The nanobody covered a mixed surface on the protein component of ribonuclease P from Campylobacter portucalensis: several strands bearing hydrophobic side chains, bordered by helices and loops rich in charged and polar ones. All structures and effects on binding described here came from computer prediction, and none was measured at the bench.

Target sequence: MSLKHQNDFNEIYQKANKWHCECAVIYFLEDRKCRFAVVASKKVGNAVKRNRAKRVMREILLKMEDDLKFGSFVFIAKKDINSMKFIDIYRNFKWSFKKLKALK

Starting nanobody: DVQLVESGGGLVQPGGSLRLSCAASGDTDSIIVMGWYRQAPGKQRELVATIIVYELPGYADSVKGRFTISRDNAKNTVYLQMNSLRPEDTAVYYCNALVLKGTYSDEDYWGQGTLVTVSS

In silico complex, binder last:
Amino acid sequence: MSLKHQNDFNEIYQKANKWHCECAVIYFLEDRKCRFAVVASKKVGNAVKRNRAKRVMREILLKMEDDLKFGSFVFIAKKDINSMKFIDIYRNFKWSFKKLKALK
Amino acid sequence: DVQLVESGGGLVQPGGSLRLSCAASGDTDSIIVMGWYRQAPGKQRELVATIIVYELPGYADSVKGRFTISRDNAKNTVYLQMNSLRPEDTAVYYCNALVLKGTYSDEDYWGQGTLVTVSS
């Protein structure tokens, strides 16, 4: 489920819990519906690299969707995502969800 | 470090329009959120509009449909187009940037503010 159609990120930015892991900044605001947005910072690189980062993050979200609490998530990829193996990115996200209290 | 310079404030009649600009310089590739806040006399500073990684805009309920945040793709500048202005929009408007610092932290940077007065 995508946040792109809602275009109301002020509430998330003001109220969400925020966590930095090595490869991303993650915001989580608990809510009745699950909504996700993935974006990539300019430091990730050109359009090809940024789109790859978004795809990697979406894949992790698909794998973990059933383990997550309901709410709004924003994922902002950072430069290091380019140099990390998928398993390490996945572990970073899983730990971040634990810290954000976003796991069921 | 990032520096932010606002422009475009002024006096306008109710129903009028203004366009605010915020030019960013310095380590601009590390900016992950830009936004506009405003503070009216005697009130707390409030978030007006954000744009996350130059893609995902968000607006306060009081300005939805009237204000638009946007970015010049070739420049490190964000704009706030303010239409159908009302006296309650009168405030000092501040540009803000959230900037990545190191692996695990970020920092807010602020402009000097630009005054918008909506009055007959």

Residues are numbered sequentially along each chain, without an antibody numbering scheme. At the start, the binder's CDR1 lay against target Lys42, Lys43, Ile76 and Tyr13. CDR2 covered target Phe9, Val39 and Ile76, while CDR3 reached target Lys18, His20, Cys21, Glu22 and Lys78. Every swap was made in the binder, and each variant was compared with the template, the best design up to that point.

Swapping Tyr104 to Met in CDR3 was predicted to weaken binding. The tyrosine had rested against target His20 and Cys21, but methionine kept only Cys21, and binder Thr103 lost its packing against target Glu22. A flexible chain seemed a poor substitute for the flat ring, and the template was unchanged.

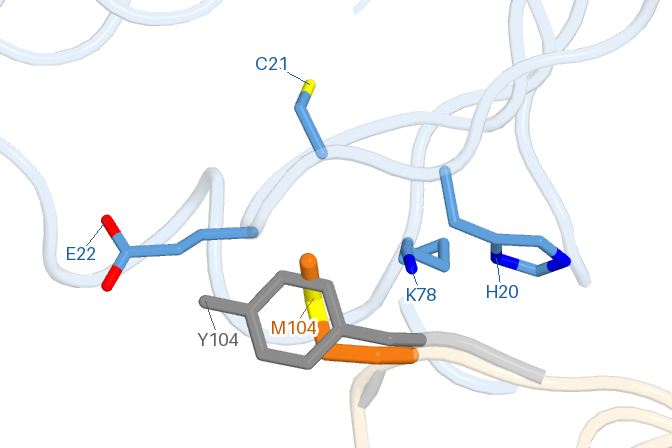
Tyr104 to Met near target His20, Cys21, Glu22 and Lys78, with the old side chain in gray, the new one in orange and target residues in blue. Here and below, any dashes link polar atoms that lie close in one sampled model; the text follows the consensus of the predictions, so the two can differ.

With Pro57 to Thr in CDR2, the modelled interface improved. Proline had only grazed target Asp8 and Phe9, and threonine just as lightly brushed Gln6 and Phe9, so the contacts did not explain the gain. Removing proline's backbone constraint may have let the loop settle. This variant became the template.

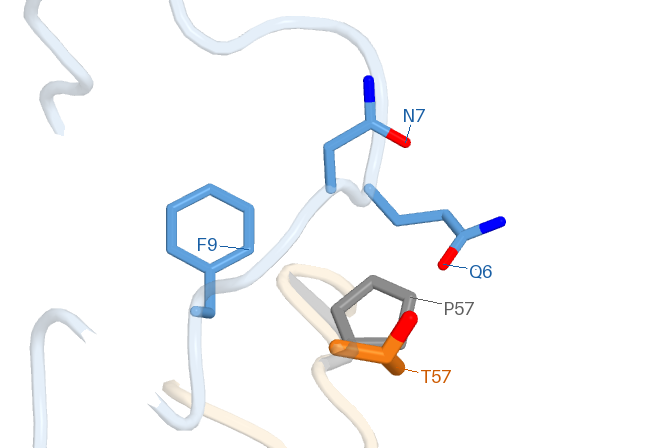
Pro57 to Thr beside target Gln6, Asn7 and Phe9.

Glu55 to Trp, also in CDR2, was predicted to be harmful. The glutamate had been in marginal contact with target Lys54, its salt-bridge partner in the starting model. Tryptophan merely skimmed target Val38, and neighbouring binder Leu56 came away from target Val39. The swap, which apparently gave up a complementary charge for bulk with nowhere to pack, was dropped.

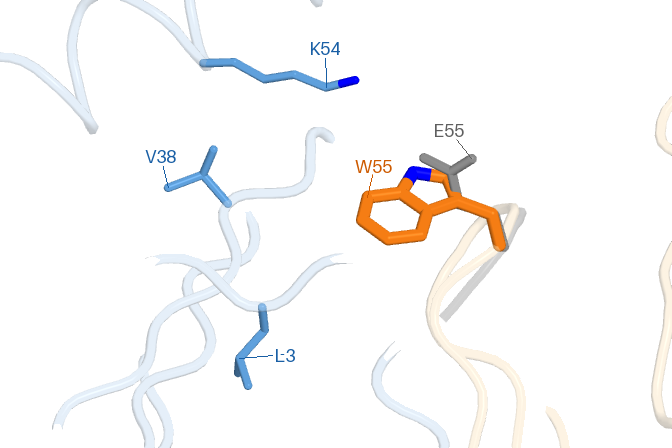
Glu55 to Trp with target Leu3, Val38 and Lys54.

The Tyr104 to Phe variant was predicted to bind more weakly and was set aside. Phenylalanine lay against target His20 and Cys21 just as tyrosine had. The missing hydroxyl was the only chemical difference, suggesting that it mattered, although no contact showed how.

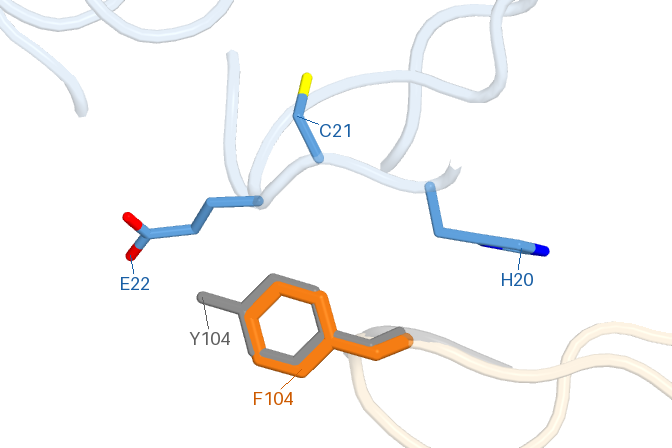
Tyr104 to Phe beside target His20, Cys21 and Glu22.

After Tyr54 to Arg in CDR2, the modelled interface deteriorated. Tyrosine had packed against target Lys42, whereas arginine placed its positive charge close to target Arg50. Binder Asp29 gained a salt bridge to Lys42, but this probably could not offset the repulsion. Tyr54 stayed in the template.

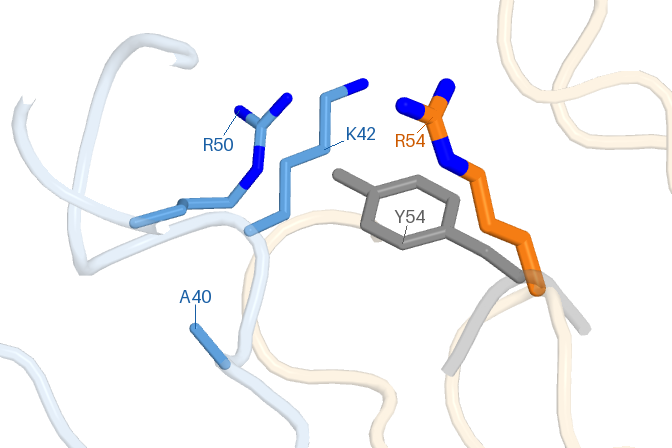
Tyr54 to Arg among target Ala40, Lys42 and Arg50.

Tyr59 to Glu, at the end of CDR2, was predicted to be helpful and was carried forward. Both side chains made only glancing contact with target Asn10, and the changes appeared elsewhere. Binder Thr50 gained packing against Asn10 and binder Tyr104 against target Glu22, while binder Val48 lost a backbone hydrogen bond to Asn10. A small shift in seating, or added negative charge facing a lysine-rich target, could have accounted for the gain.

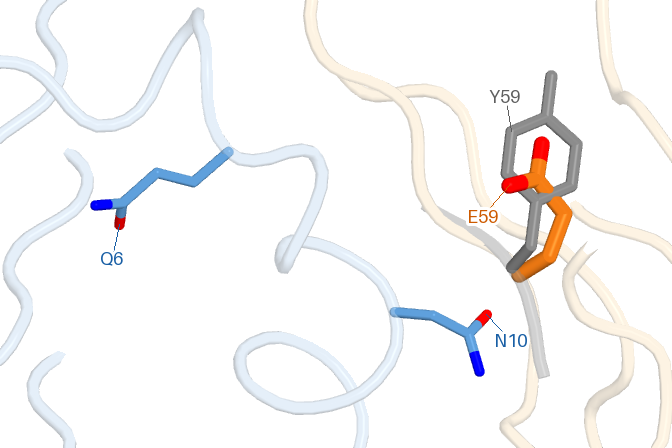
Tyr59 to Glu near target Gln6 and Asn10.

Asp27 to Ser in CDR1, together with Tyr104 to Trp, was predicted to bind far more weakly. The aspartate's salt bridge to target Lys43 disappeared, and serine found no lasting partner. Tryptophan retained target Cys21 and Glu22 but lost His20. An unfavourable approach of binder Arg71 to target Lys42 also vanished, without rescuing the variant. The blame could not be divided between the swaps, and neither was kept.

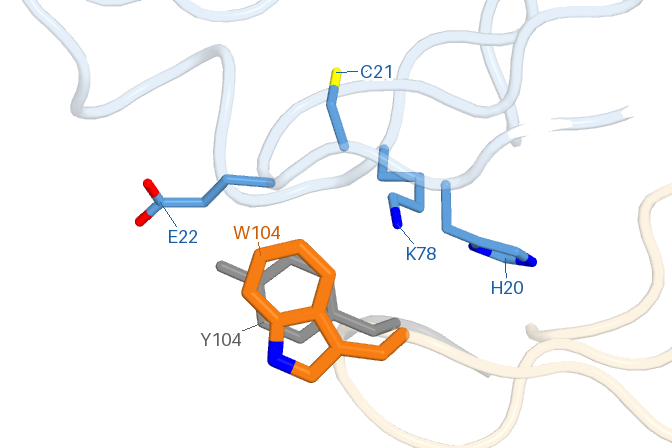
Tyr104 to Trp with target His20, Cys21, Glu22 and Lys78.

Thr50 to Ile in CDR2 was predicted to be harmless, with no clear gain. Threonine had made hydrogen bonds to target Asn10, one involving backbone, and had packed against Asn10 and Tyr13. Isoleucine lost the bonds but kept the packing and extended it to target Phe9. Hydrophobic contact seemed to compensate for the polar contact given up, and the template retained threonine.

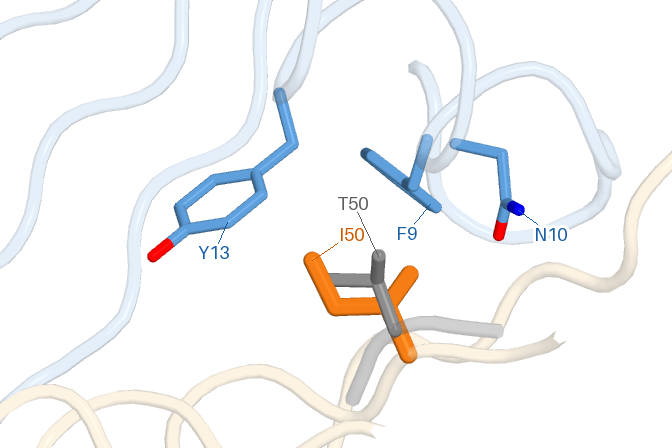
Thr50 to Ile against target Phe9, Asn10 and Tyr13.

When Gly58 to Ser in CDR2 was paired with Ser105 to His in CDR3, the modelled interface deteriorated sharply. The glycine had lightly touched target Asn7, Phe9 and Asn10, and the serine had grazed target His20. The variant could not be placed reliably on the target and was discarded. Either larger residue might have crowded the interface, but the pair could not reveal which.

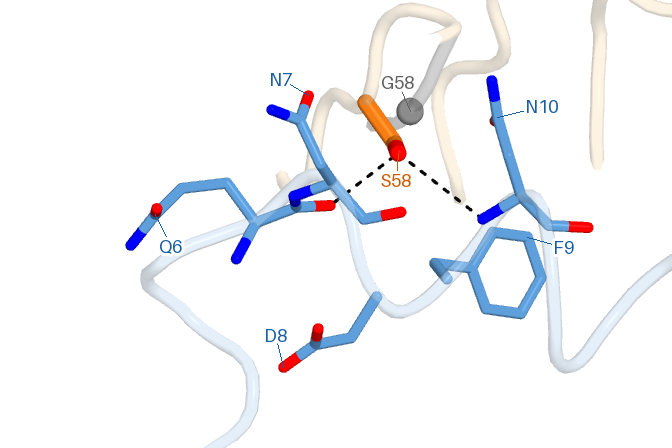
Gly58 to Ser beside target Gln6, Asn7, Asp8, Phe9 and Asn10.

The combination of Ile52 to Ala in CDR2 and Tyr104 to Arg was predicted to be harmful. Isoleucine had spanned target Phe9 and Ile76, while alanine reached only Phe9. Arginine held target Cys21 but lost His20 and Glu22. Other contacts shifted too: binder Val33 and Thr50 gained packing on Phe9, and at target Lys43 a hydrogen bond from binder Ser30 replaced the salt bridge from binder Asp27. Reduced packing at either swapped position was a plausible cause, and the template stood.

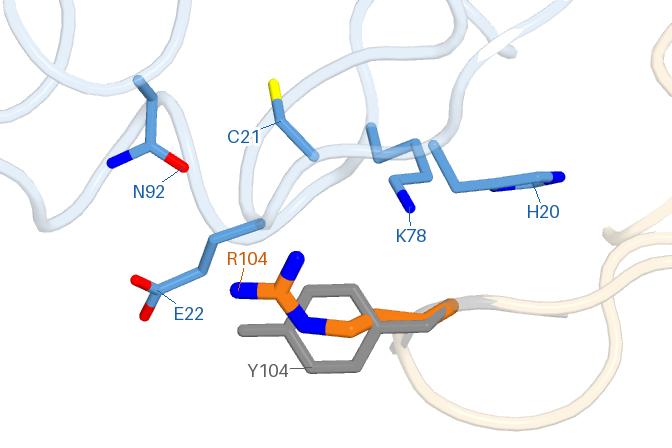
Tyr104 to Arg near target His20, Cys21, Glu22, Lys78 and Asn92.

Val53 to Thr in CDR2 was predicted to weaken binding greatly. Valine had sat against target Val39 and Ile76, but threonine only brushed these and nearby Ala40 and Ser41. Binder Thr50 and Tyr104 also lost packing, on target Asn10 and Glu22 respectively, while binder Ser30 and Lys64 gained contacts with target Lys43 and Asn7. Valine and threonine have nearly the same shape, so the likely cost was putting a hydroxyl on a hydrophobic patch. Valine was retained.

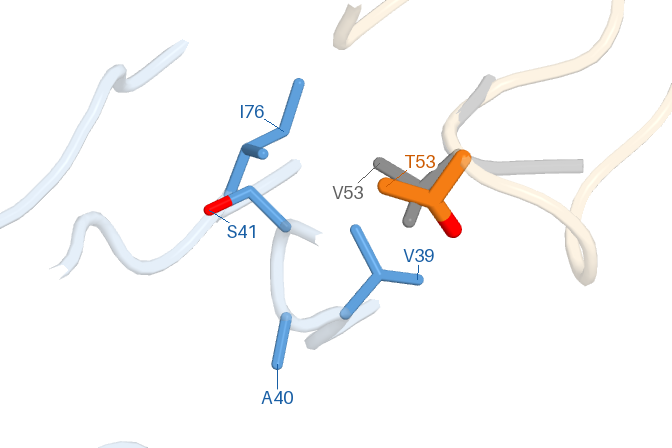
Val53 to Thr among target Val39, Ala40, Ser41 and Ile76.

A variant carrying Ser30 to Phe in CDR1 and Thr103 to Arg in CDR3 was predicted to bind much more weakly. Serine had been at the fringe of target Lys43, while threonine had packed against target Glu22 and made a backbone hydrogen bond to Lys78. No dependable binding arrangement emerged. Both swaps added bulk, and arginine could have brought positive charge near Lys78, but neither was tested alone or carried forward.

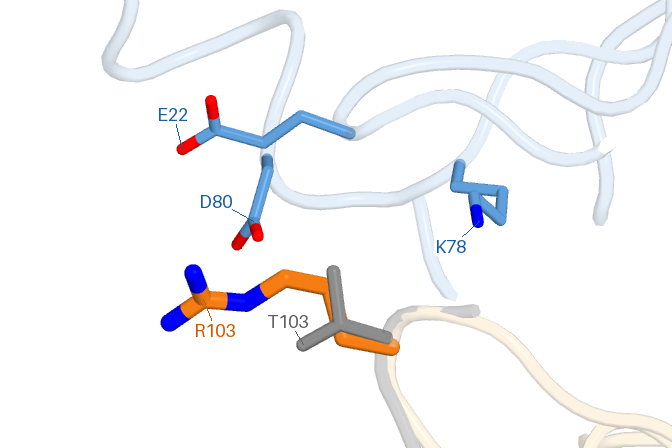
Thr103 to Arg with target Glu22, Lys78 and Asp80.

With Tyr104 to Ser, the modelled interface deteriorated severely. The tyrosine had covered target His20, Cys21 and Glu22, and without it the binder's position became uncertain. Taken with the phenylalanine variant, this suggested that the site needed both the ring and its hydroxyl, since neither a small alcohol nor a bare ring sufficed. The swap was rejected.

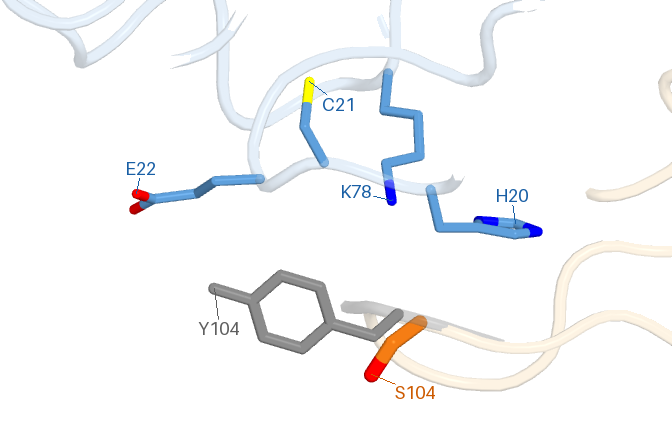
Tyr104 to Ser near target His20, Cys21, Glu22 and Lys78.

Tyr54 to Asn left predicted binding about the same. Packing against target Lys42 dwindled to a light touch, and binder Leu56 gained contact with target Ala37. Binder Asp27 lost its salt bridge to target Lys43, and binder Ile52 and Tyr104 came away from target Phe9 and Glu22, respectively. A ring thus seemed dispensable at position 54, which fitted the idea that arginine had suffered for its charge. The template was not replaced.

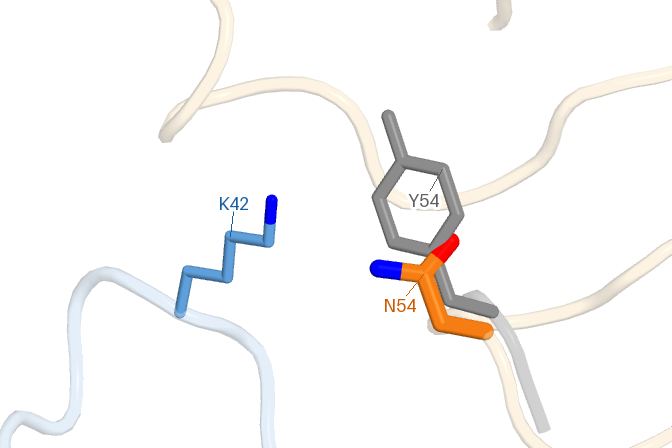
Tyr54 to Asn beside target Lys42.

Gly58 to Tyr combined with Tyr104 to His was predicted to be very harmful. The model gave no trustworthy placement, so the former contacts of Gly58 near target Phe9 and of Tyr104 along target His20, Cys21 and Glu22 could not be followed. Both variants that enlarged Gly58 had fared badly, hinting at limited room, but each carried a second swap. This pair was also left behind.

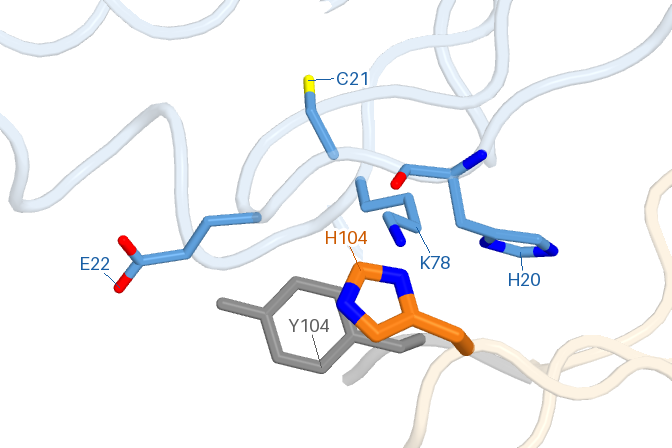
Tyr104 to His, with the variant laid onto the earlier design's pose, near target His20, Cys21, Glu22 and Lys78.

The Ile32 to Trp variant, altered in CDR1, was predicted to bind far more weakly. Isoleucine had packed against target Ile76, and with tryptophan the binder found no convincing position on the target. Both residues are hydrophobic, so size or shape was the probable obstacle. Ile32 remained.

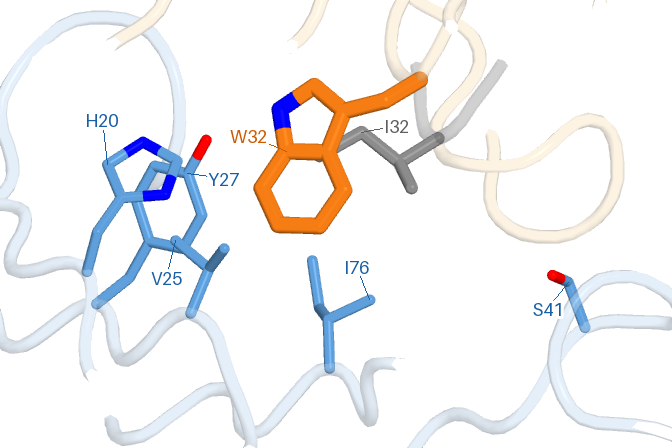
Ile32 to Trp among target His20, Val25, Tyr27, Ser41 and Ile76.

Tyr54 to Phe, made together with Leu98 to Asn in CDR3, was predicted to bind more tightly. Phenylalanine preserved the packing against target Lys42. Leucine had leaned on target Tyr13, whereas asparagine only skirted Tyr13, Lys18 and Tyr27, and binder Asp106 lost its packing against target His20. The contacts offered no clear explanation, and neither swap could be credited alone. Both entered the template.

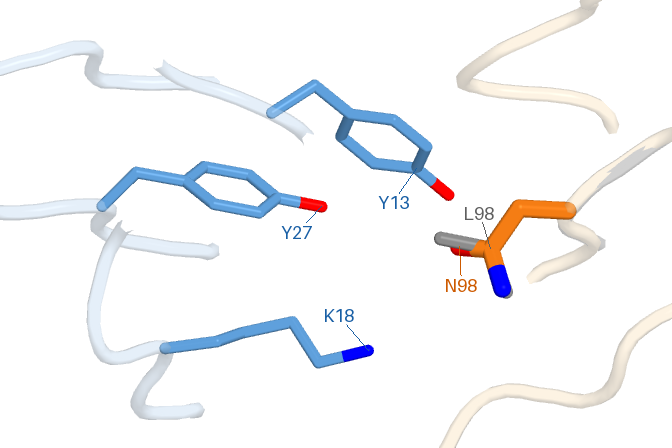
Leu98 to Asn near target Tyr13, Lys18 and Tyr27.

After Leu100 to Met in CDR3, the modelled interface deteriorated. Both side chains packed against target Lys78, but binder Tyr104 lost its contact with target Glu22. Branched leucine may have supported the loop better than the more flexible methionine, and it was kept.

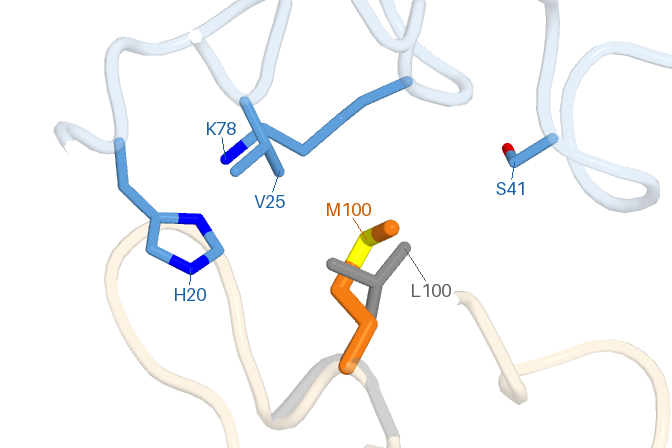
Leu100 to Met with target His20, Val25, Ser41 and Lys78.

The best design overall carried Tyr54 to Phe, Pro57 to Thr, Tyr59 to Glu and Leu98 to Asn. It was predicted to bind far more tightly than the starting nanobody, and its interface was modelled with confidence.

Final nanobody: DVQLVESGGGLVQPGGSLRLSCAASGDTDSIIVMGWYRQAPGKQRELVATIIVFELTGEADSVKGRFTISRDNAKNTVYLQMNSLRPEDTAVYYCNANVLKGTYSDEDYWGQGTLVTVSS

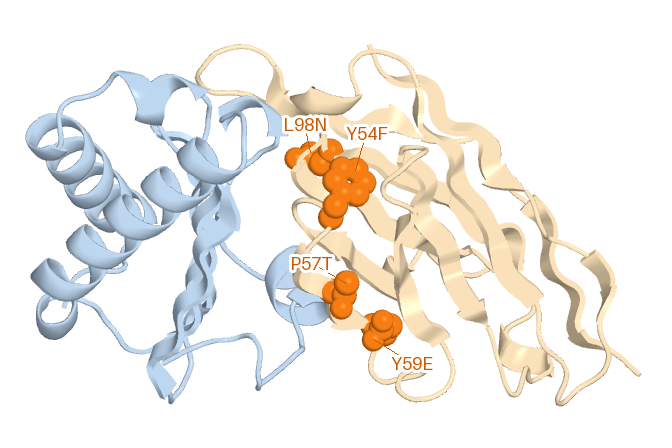
The whole final complex, with the target in pale blue, the binder in pale orange and the side chains that differ from the start as orange spheres.

The predictions favoured a binder that covered target Phe9, Val39 and Ile76 with aliphatic side chains of moderate size, supplied by Ile32, Ile52, Val53 and Leu56. In CDR3 they favoured tyrosine at 104, against target His20, Cys21 and Glu22, and leucine at 100, against Lys78. Binder position 50 accepted threonine or isoleucine beside target Asn10 and Tyr13, and position 54 accepted aromatic or neutral polar residues beside Lys42. Around this core, the final model paired binder Glu55 with target Lys54, binder Asp106 with target Lys18 and binder Lys64 with target Asp8.

The gains came from swaps at the margins of the interface, including threonine at 57 and glutamate at 59. The predictions argued against a polar group at binder position 53, a bulky ring at 32 or 55, a positive charge at 54 near target Arg50, and every replacement tried for Tyr104.